The surface this binder covers is a strand-rich face of the target, largely greasy, with a few polar and charged residues around its edges. The target is holo-[acyl-carrier-protein] synthase from Alphaproteobacteria, the enzyme that attaches the phosphopantetheine arm to acyl carrier protein. Every structure and every binding outcome below is a computer prediction; nothing here has been measured.

Target sequence: MNIIGTGIDIVDVKRIATILKKKNNFKKRIFSIHEIKQSKNKKKNYHFFAKRFAAKEAFSKALGVGISEGLNFNEIEVFNSSKGKPSIKIRGKSINVVKKVTKKKRIKIFLSLTDESKYAIAMVIIAML

Starting binder, a 63-residue miniprotein: DDDDDESLESVAANISKSTIDGVTFFAYRDGDGIVAKVFRKDPKLNKILQALVKELEEEVNSA

The predicted pose of the binder on its target:
């Protein structure tokens, strides 16, 4: 199994909370509809969003491309498997960005994320199958 | 290309840095498995970072 890339991001939860309190399009640009719906059942929803933001940043770093190359963060969806493990699914037009960068090779995305006190932390490994 | 002498270039290509506190995360192939490491000089967050990287390494190697 060959590694395509790695990414880490550490995000200040208070910074995310401040941005989300503003009346703007940030939430809808960064988070998928499913992530937003899932957040409504969370007591600490700023930590929920900060973890997902960190995951998307870590994925972008691991892939080596970002918004300027057409990668949309609301199309980098963090979801939980049946066992409750967080995973990343790529949706929409961002699928084509990933295929172009990986030359349509089969890939697997590994995600680990958590929060600690003031921070949300995400680590991503992209591997070629 | 199966050249094992390129492992250092593979490690270098797989290095990622956080903008907060200069944390370095990297991974490389070691035999049939993957080794993942995180490094930070300051002990803040170090315990949680080590736990997170171990969890990720285990997932990659079990896949």

The target offers two main regions: a strand running from I3 to I10, and strands carrying F110 to T114 and E116 to I125. The binder meets the first largely with its strands 1 and 2, and the second largely with helix 2, where L49, L52 and L56 lie against apolar side chains. F25, on binder strand 2, touches both regions. At the rim, binder E59 forms a salt bridge with target K85. All substitutions are in the binder, and each step is judged against the parent, the best design so far.

The first step makes F25Q on strand 2 and E59M on helix 2, and the design ranks far lower, so the parent stays. In the parent, F25 lies against the target's T6, G7, I8, M123 and I125, while E59 pairs with target K85. The model of the variant gives no reliable placement, so its new contacts can't be read. A likely factor is glutamine's polar amide in a greasy site, though E59M changes too.

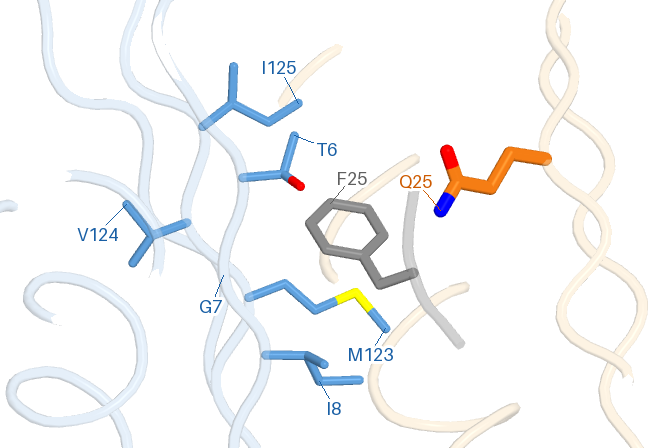
F25Q laid onto the earlier design's pose, with the old side chain gray, the new one orange, and target residues T6, G7, I8, M123, V124 and I125 blue. These views use one predicted model apiece and draw its polar contacts as dashes; the text follows the consensus of the predictions, so the two can differ.

Next come I34V on strand 3 and V53A on helix 2. Predicted binding is weaker, and the parent is kept. Both shortened side chains hold their old partners, V34 against target I3 and A53 against target M123. Elsewhere, binder L45 loses its contact with target I10. Less apolar surface may contribute, but the pair can't be separated.

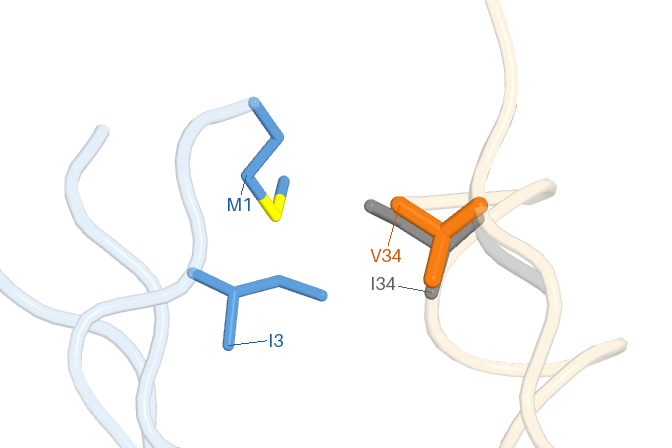
I34V on the binder, beside target residues M1 and I3.

F25 changes again in the following step, to histidine, together with E55R on helix 2. This is a large predicted loss, and the parent stands. F25 gives up the same greasy surroundings as before, and E55 gives up a hydrogen bond to target S112. The binder's position is again uncertain in the model. Histidine is more polar than phenylalanine, which probably suits this site poorly, but E55R may share the blame.

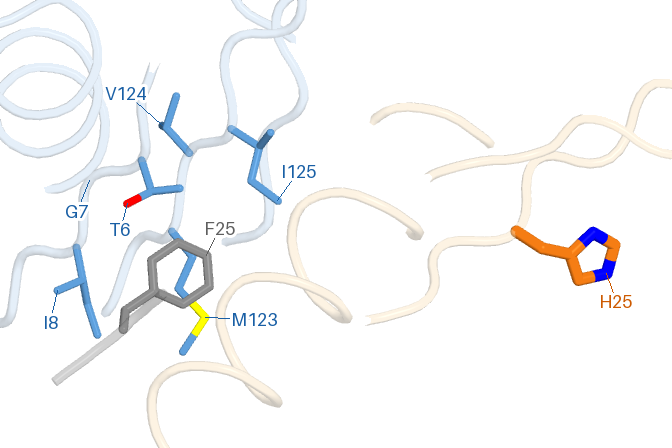
F25H laid onto the earlier design's pose, near target residues T6, G7, I8, M123, V124 and I125.

Three substitutions arrive together: S16K and I20V on strand 1, and I48V on helix 2. The design ranks higher and becomes the new parent. S16 touches target T6 and G7 and bonds to the backbone of I8; K16 instead reaches I3, I4, G5 and T6, and its backbone bonds to T6. V20 now meets target I8, D9 and I10, V48 gains contact with E116, and S18 takes up a side-chain bond to the backbone of I8. Lysine's greater length plausibly explains its wider reach, but none of the three can be credited alone.

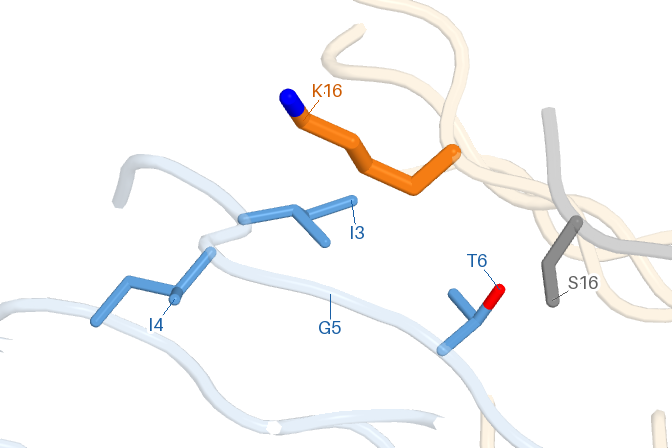
S16K, with the old binder laid onto the new pose, beside target residues I3, I4, G5 and T6.

Now A36E on strand 3 joins E59I on helix 2, and predicted binding is far weaker; the parent is unchanged. A36 only grazes target I125, whereas E59 holds the salt bridge to target K85, which isoleucine cannot form. The model finds no dependable arrangement, so the contacts don't show which substitution does the damage. A new charge near apolar I125 is one plausible cost.

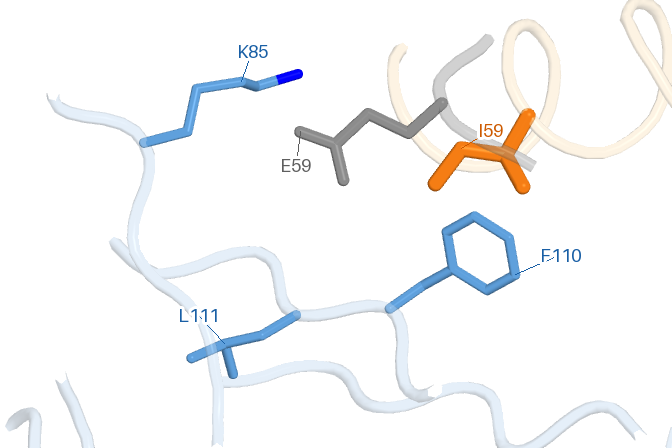
E59I on the binder, near target residues K85, F110 and L111.

Y28R on strand 2 and V38M on strand 3 are tried next, and together they are expected to hurt badly, so the parent remains. Y28 has a slight contact with target I3, and V38 rests against target M123. No trustworthy pose emerges. Arginine brings a positive charge towards an apolar isoleucine, a possible reason, though V38M is not tested apart from it.

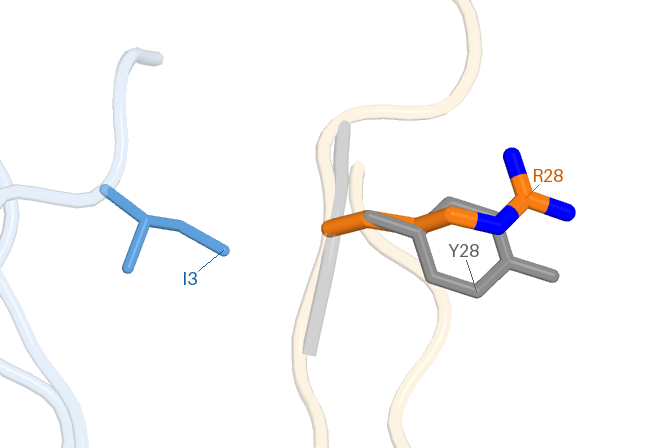
Y28R on the binder, beside target residue I3.

With E55N and E59A, both on helix 2, the ranking is about level, and the parent is retained. N55 keeps only a light touch on target S112 in place of E55's hydrogen bond, and A59 brushes F110 instead of pairing with K85. These polar links therefore look dispensable in this pairing, perhaps because the greasy contacts around them carry more of the predicted binding.

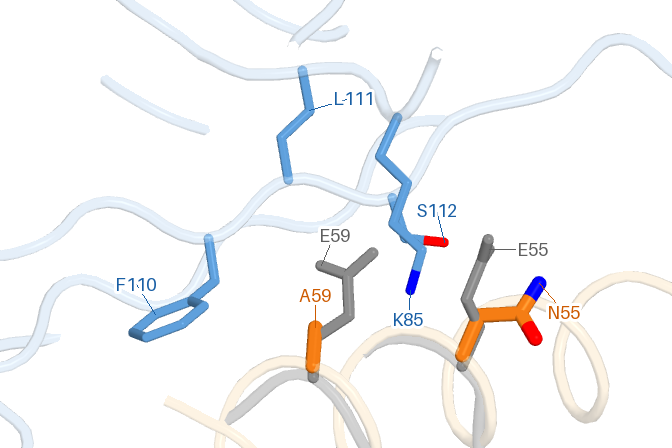
E59A and E55N on the binder, near target residues K85, F110, L111 and S112.

A27N on strand 2 and L56I on helix 2 make up the next step, which ranks far lower; the parent holds. A27 lightly meets target I3, T6 and I125, while L56 lies among F110, L111, S112, M123, V124 and I125. The variant has no settled pose. Asparagine's polarity fits poorly beside two isoleucines, which may matter, but L56I also alters a central contact.

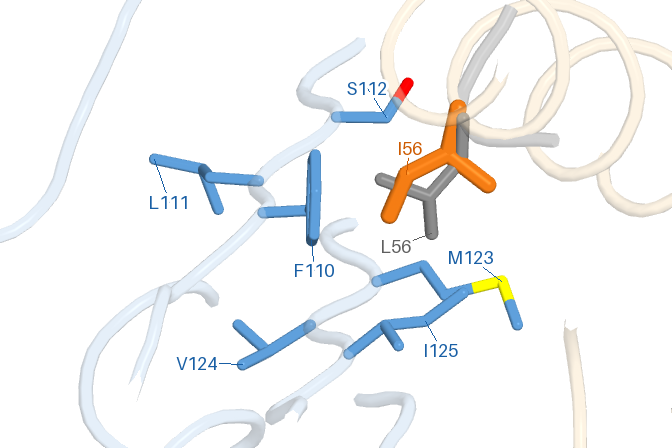
L56I on the binder, with target residues F110, L111, S112, M123, V124 and I125.

Three helix 2 positions then change at once: V48I, L49V and L56M. Predicted binding weakens, and the parent is kept. I48 still meets target E116, and M56 keeps all of L56's partners, but the smaller V49 now has only slight contact with target I121 and M123. L52 also loses its backbone hydrogen bond to S112. The reduced contact at 49 is a reasonable suspect, not a proven one.

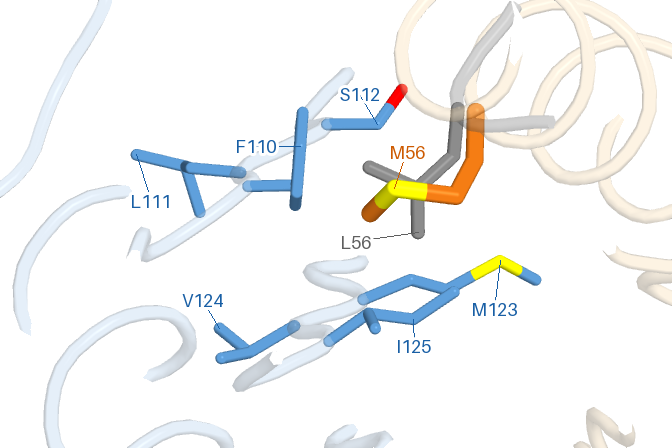
L56M on the binder, with target residues F110, L111, S112, M123, V124 and I125.

L49 is varied again, this time as L49M, alongside D32V in a loop. The result ranks lower, leaving the parent in place. M49 keeps target I121 and M123 and adds I10, so its own contacts don't account for the loss. D32's faint touch on target M1 disappears, and binder R29 loses its hydrogen bond to target N2. That lost polar link may contribute.

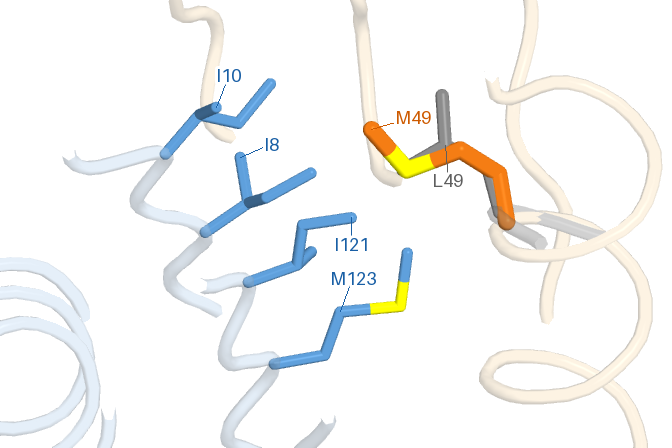
L49M on the binder, near target residues I8, I10, I121 and M123.

Y28F on strand 2 and L45W in the loop before helix 2 come next: a large predicted loss, with no change of parent. Y28 makes only marginal contact with target I3, while L45 sits against E116, Y119 and I121. The modelled placement is unreliable. Tryptophan is much bulkier than leucine and may not fit, but the contacts cannot confirm it.

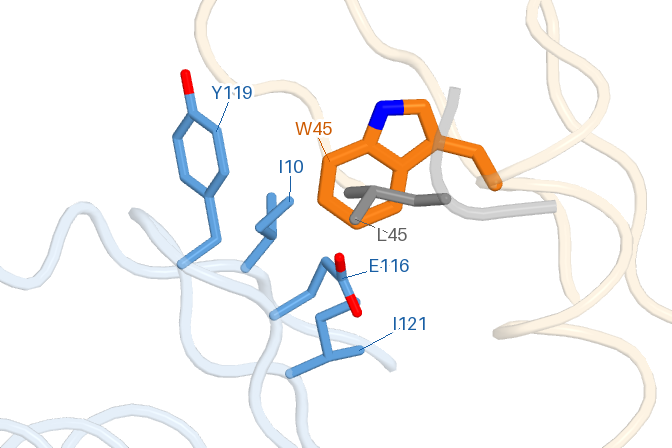
L45W on the binder, near target residues I10, E116, Y119 and I121.

A12D, in a loop, is paired with F25L on strand 2. Predicted binding is stronger, and this design becomes the parent. Position 12 has no lasting target contact before or after. L25 keeps target T6, I8 and M123 but gives up G7 and I125, while A27 gains T6 and I125 and S18 gains T6. Backbone hydrogen bonds from K16 and K17 to T6 are lost. Leucine stays apolar with less bulk, perhaps letting its neighbours closer; A12D's share is unknown.

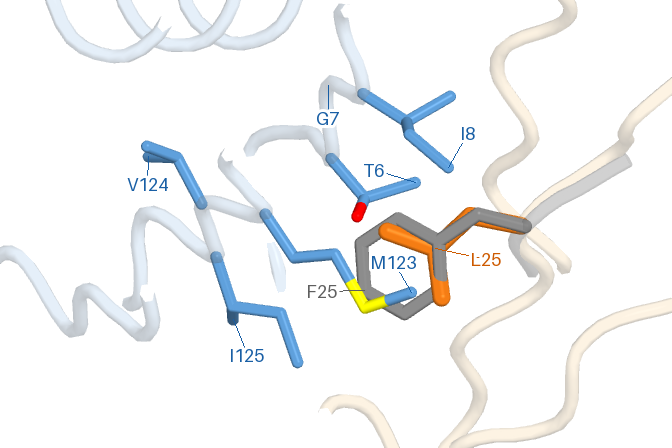
F25L on the binder, with target residues T6, G7, I8, M123, V124 and I125.

In the next step N14D, in a loop, accompanies K16R on strand 1, and the design ranks lower than the parent, which stays. R16 retains K16's contacts with target I3, I4 and G5. D14 loses N14's light touch on I3, and A27 loses T6, although K17 gains a backbone hydrogen bond to T6 and V23 gains I8. A negative charge near a greasy isoleucine may be unhelpful, but the mixed contacts don't settle the matter.

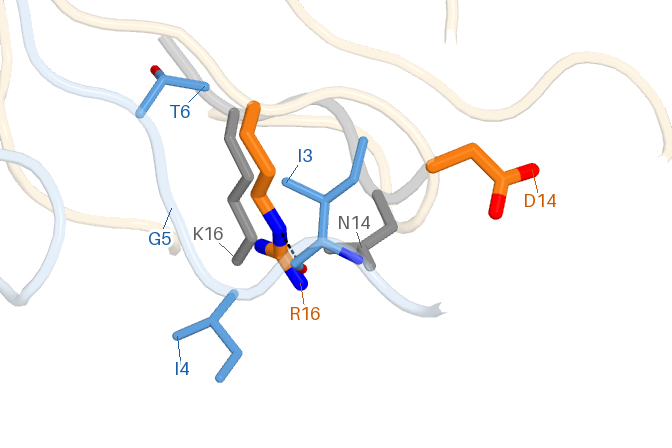
K16R and N14D on the binder, near target residues I3, I4, G5 and T6.

Two loop substitutions follow, K44L and A63K, and they are expected to hurt severely; the parent is untouched. K44 has no stable target partner, while A63 lies against target K108 and F110. The variant's pose cannot be trusted. Lysine at 63 would put one positive charge near another, on K108, so repulsion is a plausible cause, though K44L is not ruled out.

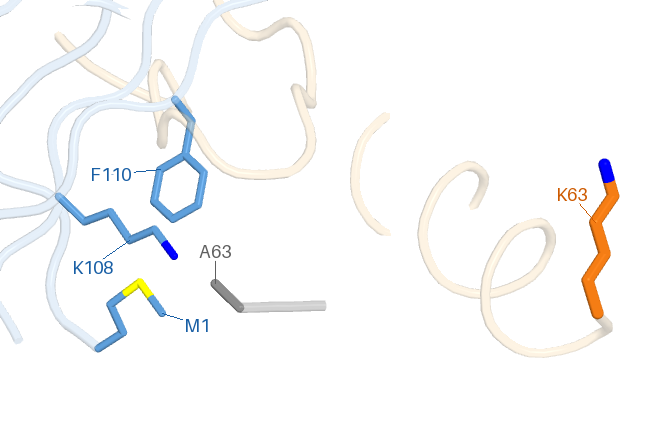
A63K laid onto the earlier design's pose, near target residues M1, K108 and F110.

I34V returns on strand 3, now with R40A on the same strand. The pair ranks higher and is carried forward as the parent. V34 keeps I34's contact with target I3, position 40 has no firm target contact either way, and K16 regains T6. So small a contact change hardly explains the gain. I34V sat in a losing pair earlier, so its effect may depend on context.

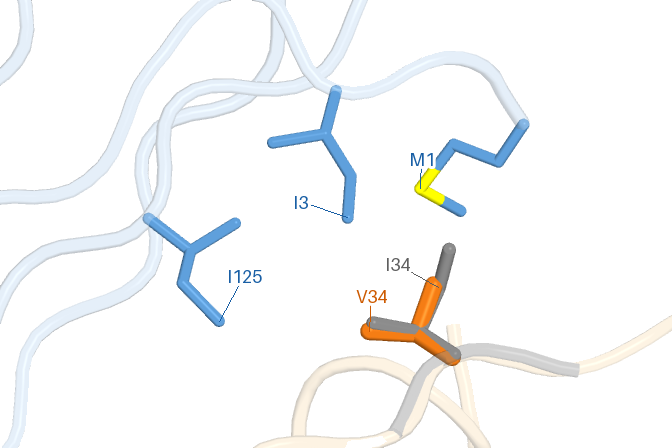
I34V on the binder, with target residues M1, I3 and I125.

V53A is back too, on helix 2, joined by D5L on helix 1. This is a predicted gain, and the design becomes the parent. A53 still rests on target M123, L5 stays clear of the target as D5 did, and A27 gains contact with I3. Alanine evidently suffices at 53 here, but the contacts leave the source of the gain open.

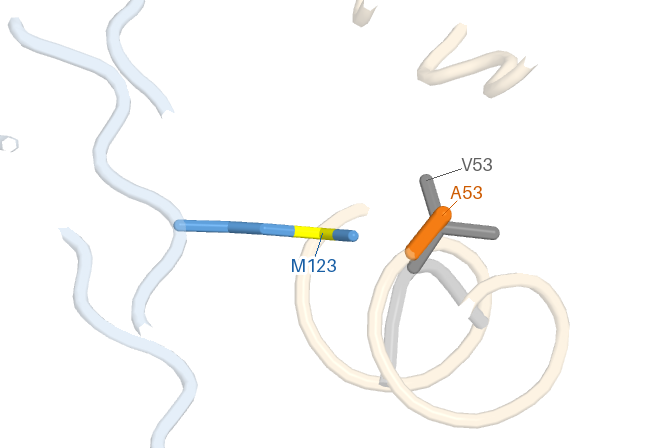
V53A on the binder, beside target residue M123.

The following step combines E6A on helix 1 with L25F, restoring phenylalanine on strand 2. Predicted binding drops, and the parent stays. F25 recovers target I125, K16 and K17 form backbone hydrogen bonds to T6, and E55 bonds to S112. Against that, S18 loses T6, and A27 loses I3 and T6. Phenylalanine's bulk may crowd these neighbours; more hydrogen bonds do not bring a better rank.

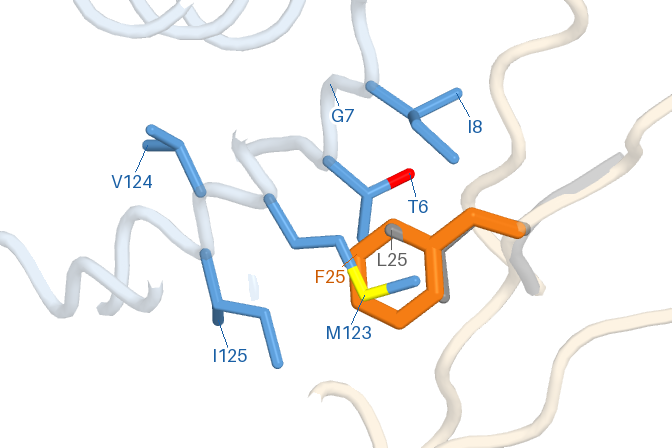
L25F on the binder, with target residues T6, G7, I8, M123, V124 and I125.

L25F also appears with N14P, in a loop, and K17R on strand 1, and this trio ranks far lower; the parent is kept. F25 regains target G7 and I125, and the backbones of K16 and R17 bond to T6. S18 loses T6, V23 loses I10 and A27 loses I3. These losses seem too modest for so large a drop. Proline's rigidity might disturb the loop, but that remains a guess.

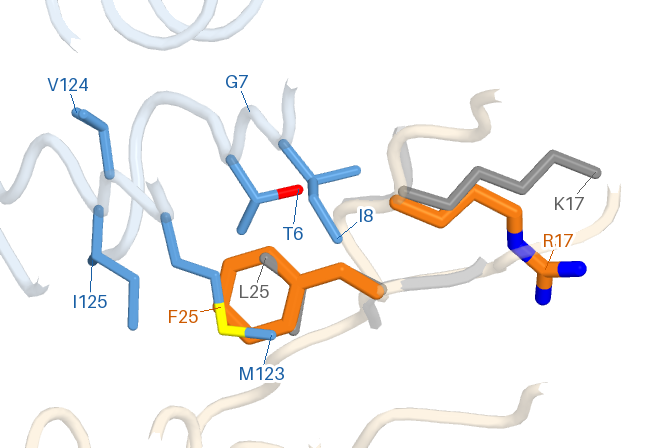
L25F and K17R on the binder, with target residues T6, G7, I8, M123, V124 and I125.

The best design overall is therefore the parent formed by D5L and V53A, which ranks far higher than the start. It carries D5L, A12D, S16K, I20V, F25L, I34V, R40A, I48V and V53A.

Final binder: DDDDLESLESVDANIKKSTVDGVTLFAYRDGDGVVAKVFAKDPKLNKVLQALAKELEEEVNSA

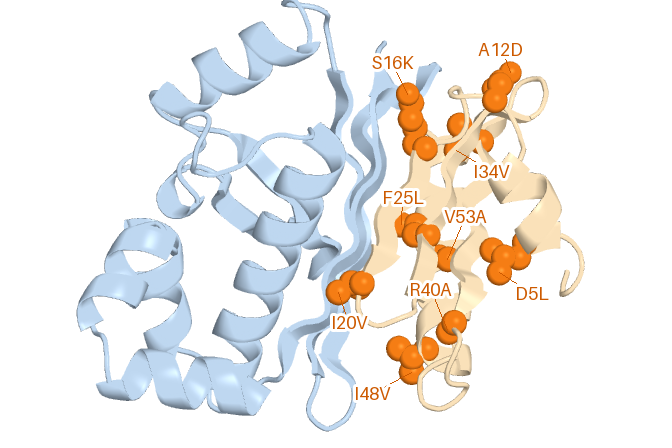
The whole final complex, with the target pale blue, the binder pale orange, and the side chains that differ from the start shown as orange spheres.

What the predictions favor for this target is a greasy core with modest side chains around it. Position 25 should be apolar: leucine is in the best design, phenylalanine ranks lower in both returns, and the glutamine and histidine variants fall far behind, always with other substitutions present. On helix 2, leucines at 49, 52 and 56 cover the patch around S112, I121, M123 and I125; the alternatives tried at 49 and 56 all sit in losing combinations. Small apolar residues serve at 27, 34 and 53, though I34V and V53A lose together and win with other partners.

Lysine at 16 and valines at 20 and 48 are favored as a group. At the rim, E59 can pair with target K85 and E55 can meet S112, but the near-level result for E55N with E59A suggests neither polar link is essential. It is prudent to avoid polar groups at 25 and 27, added positive charge at 28 and 63, and tryptophan at 45, remembering that none of these was tested alone. Finally, contacts are a guide, not a tally: some variants gain hydrogen bonds and still rank lower.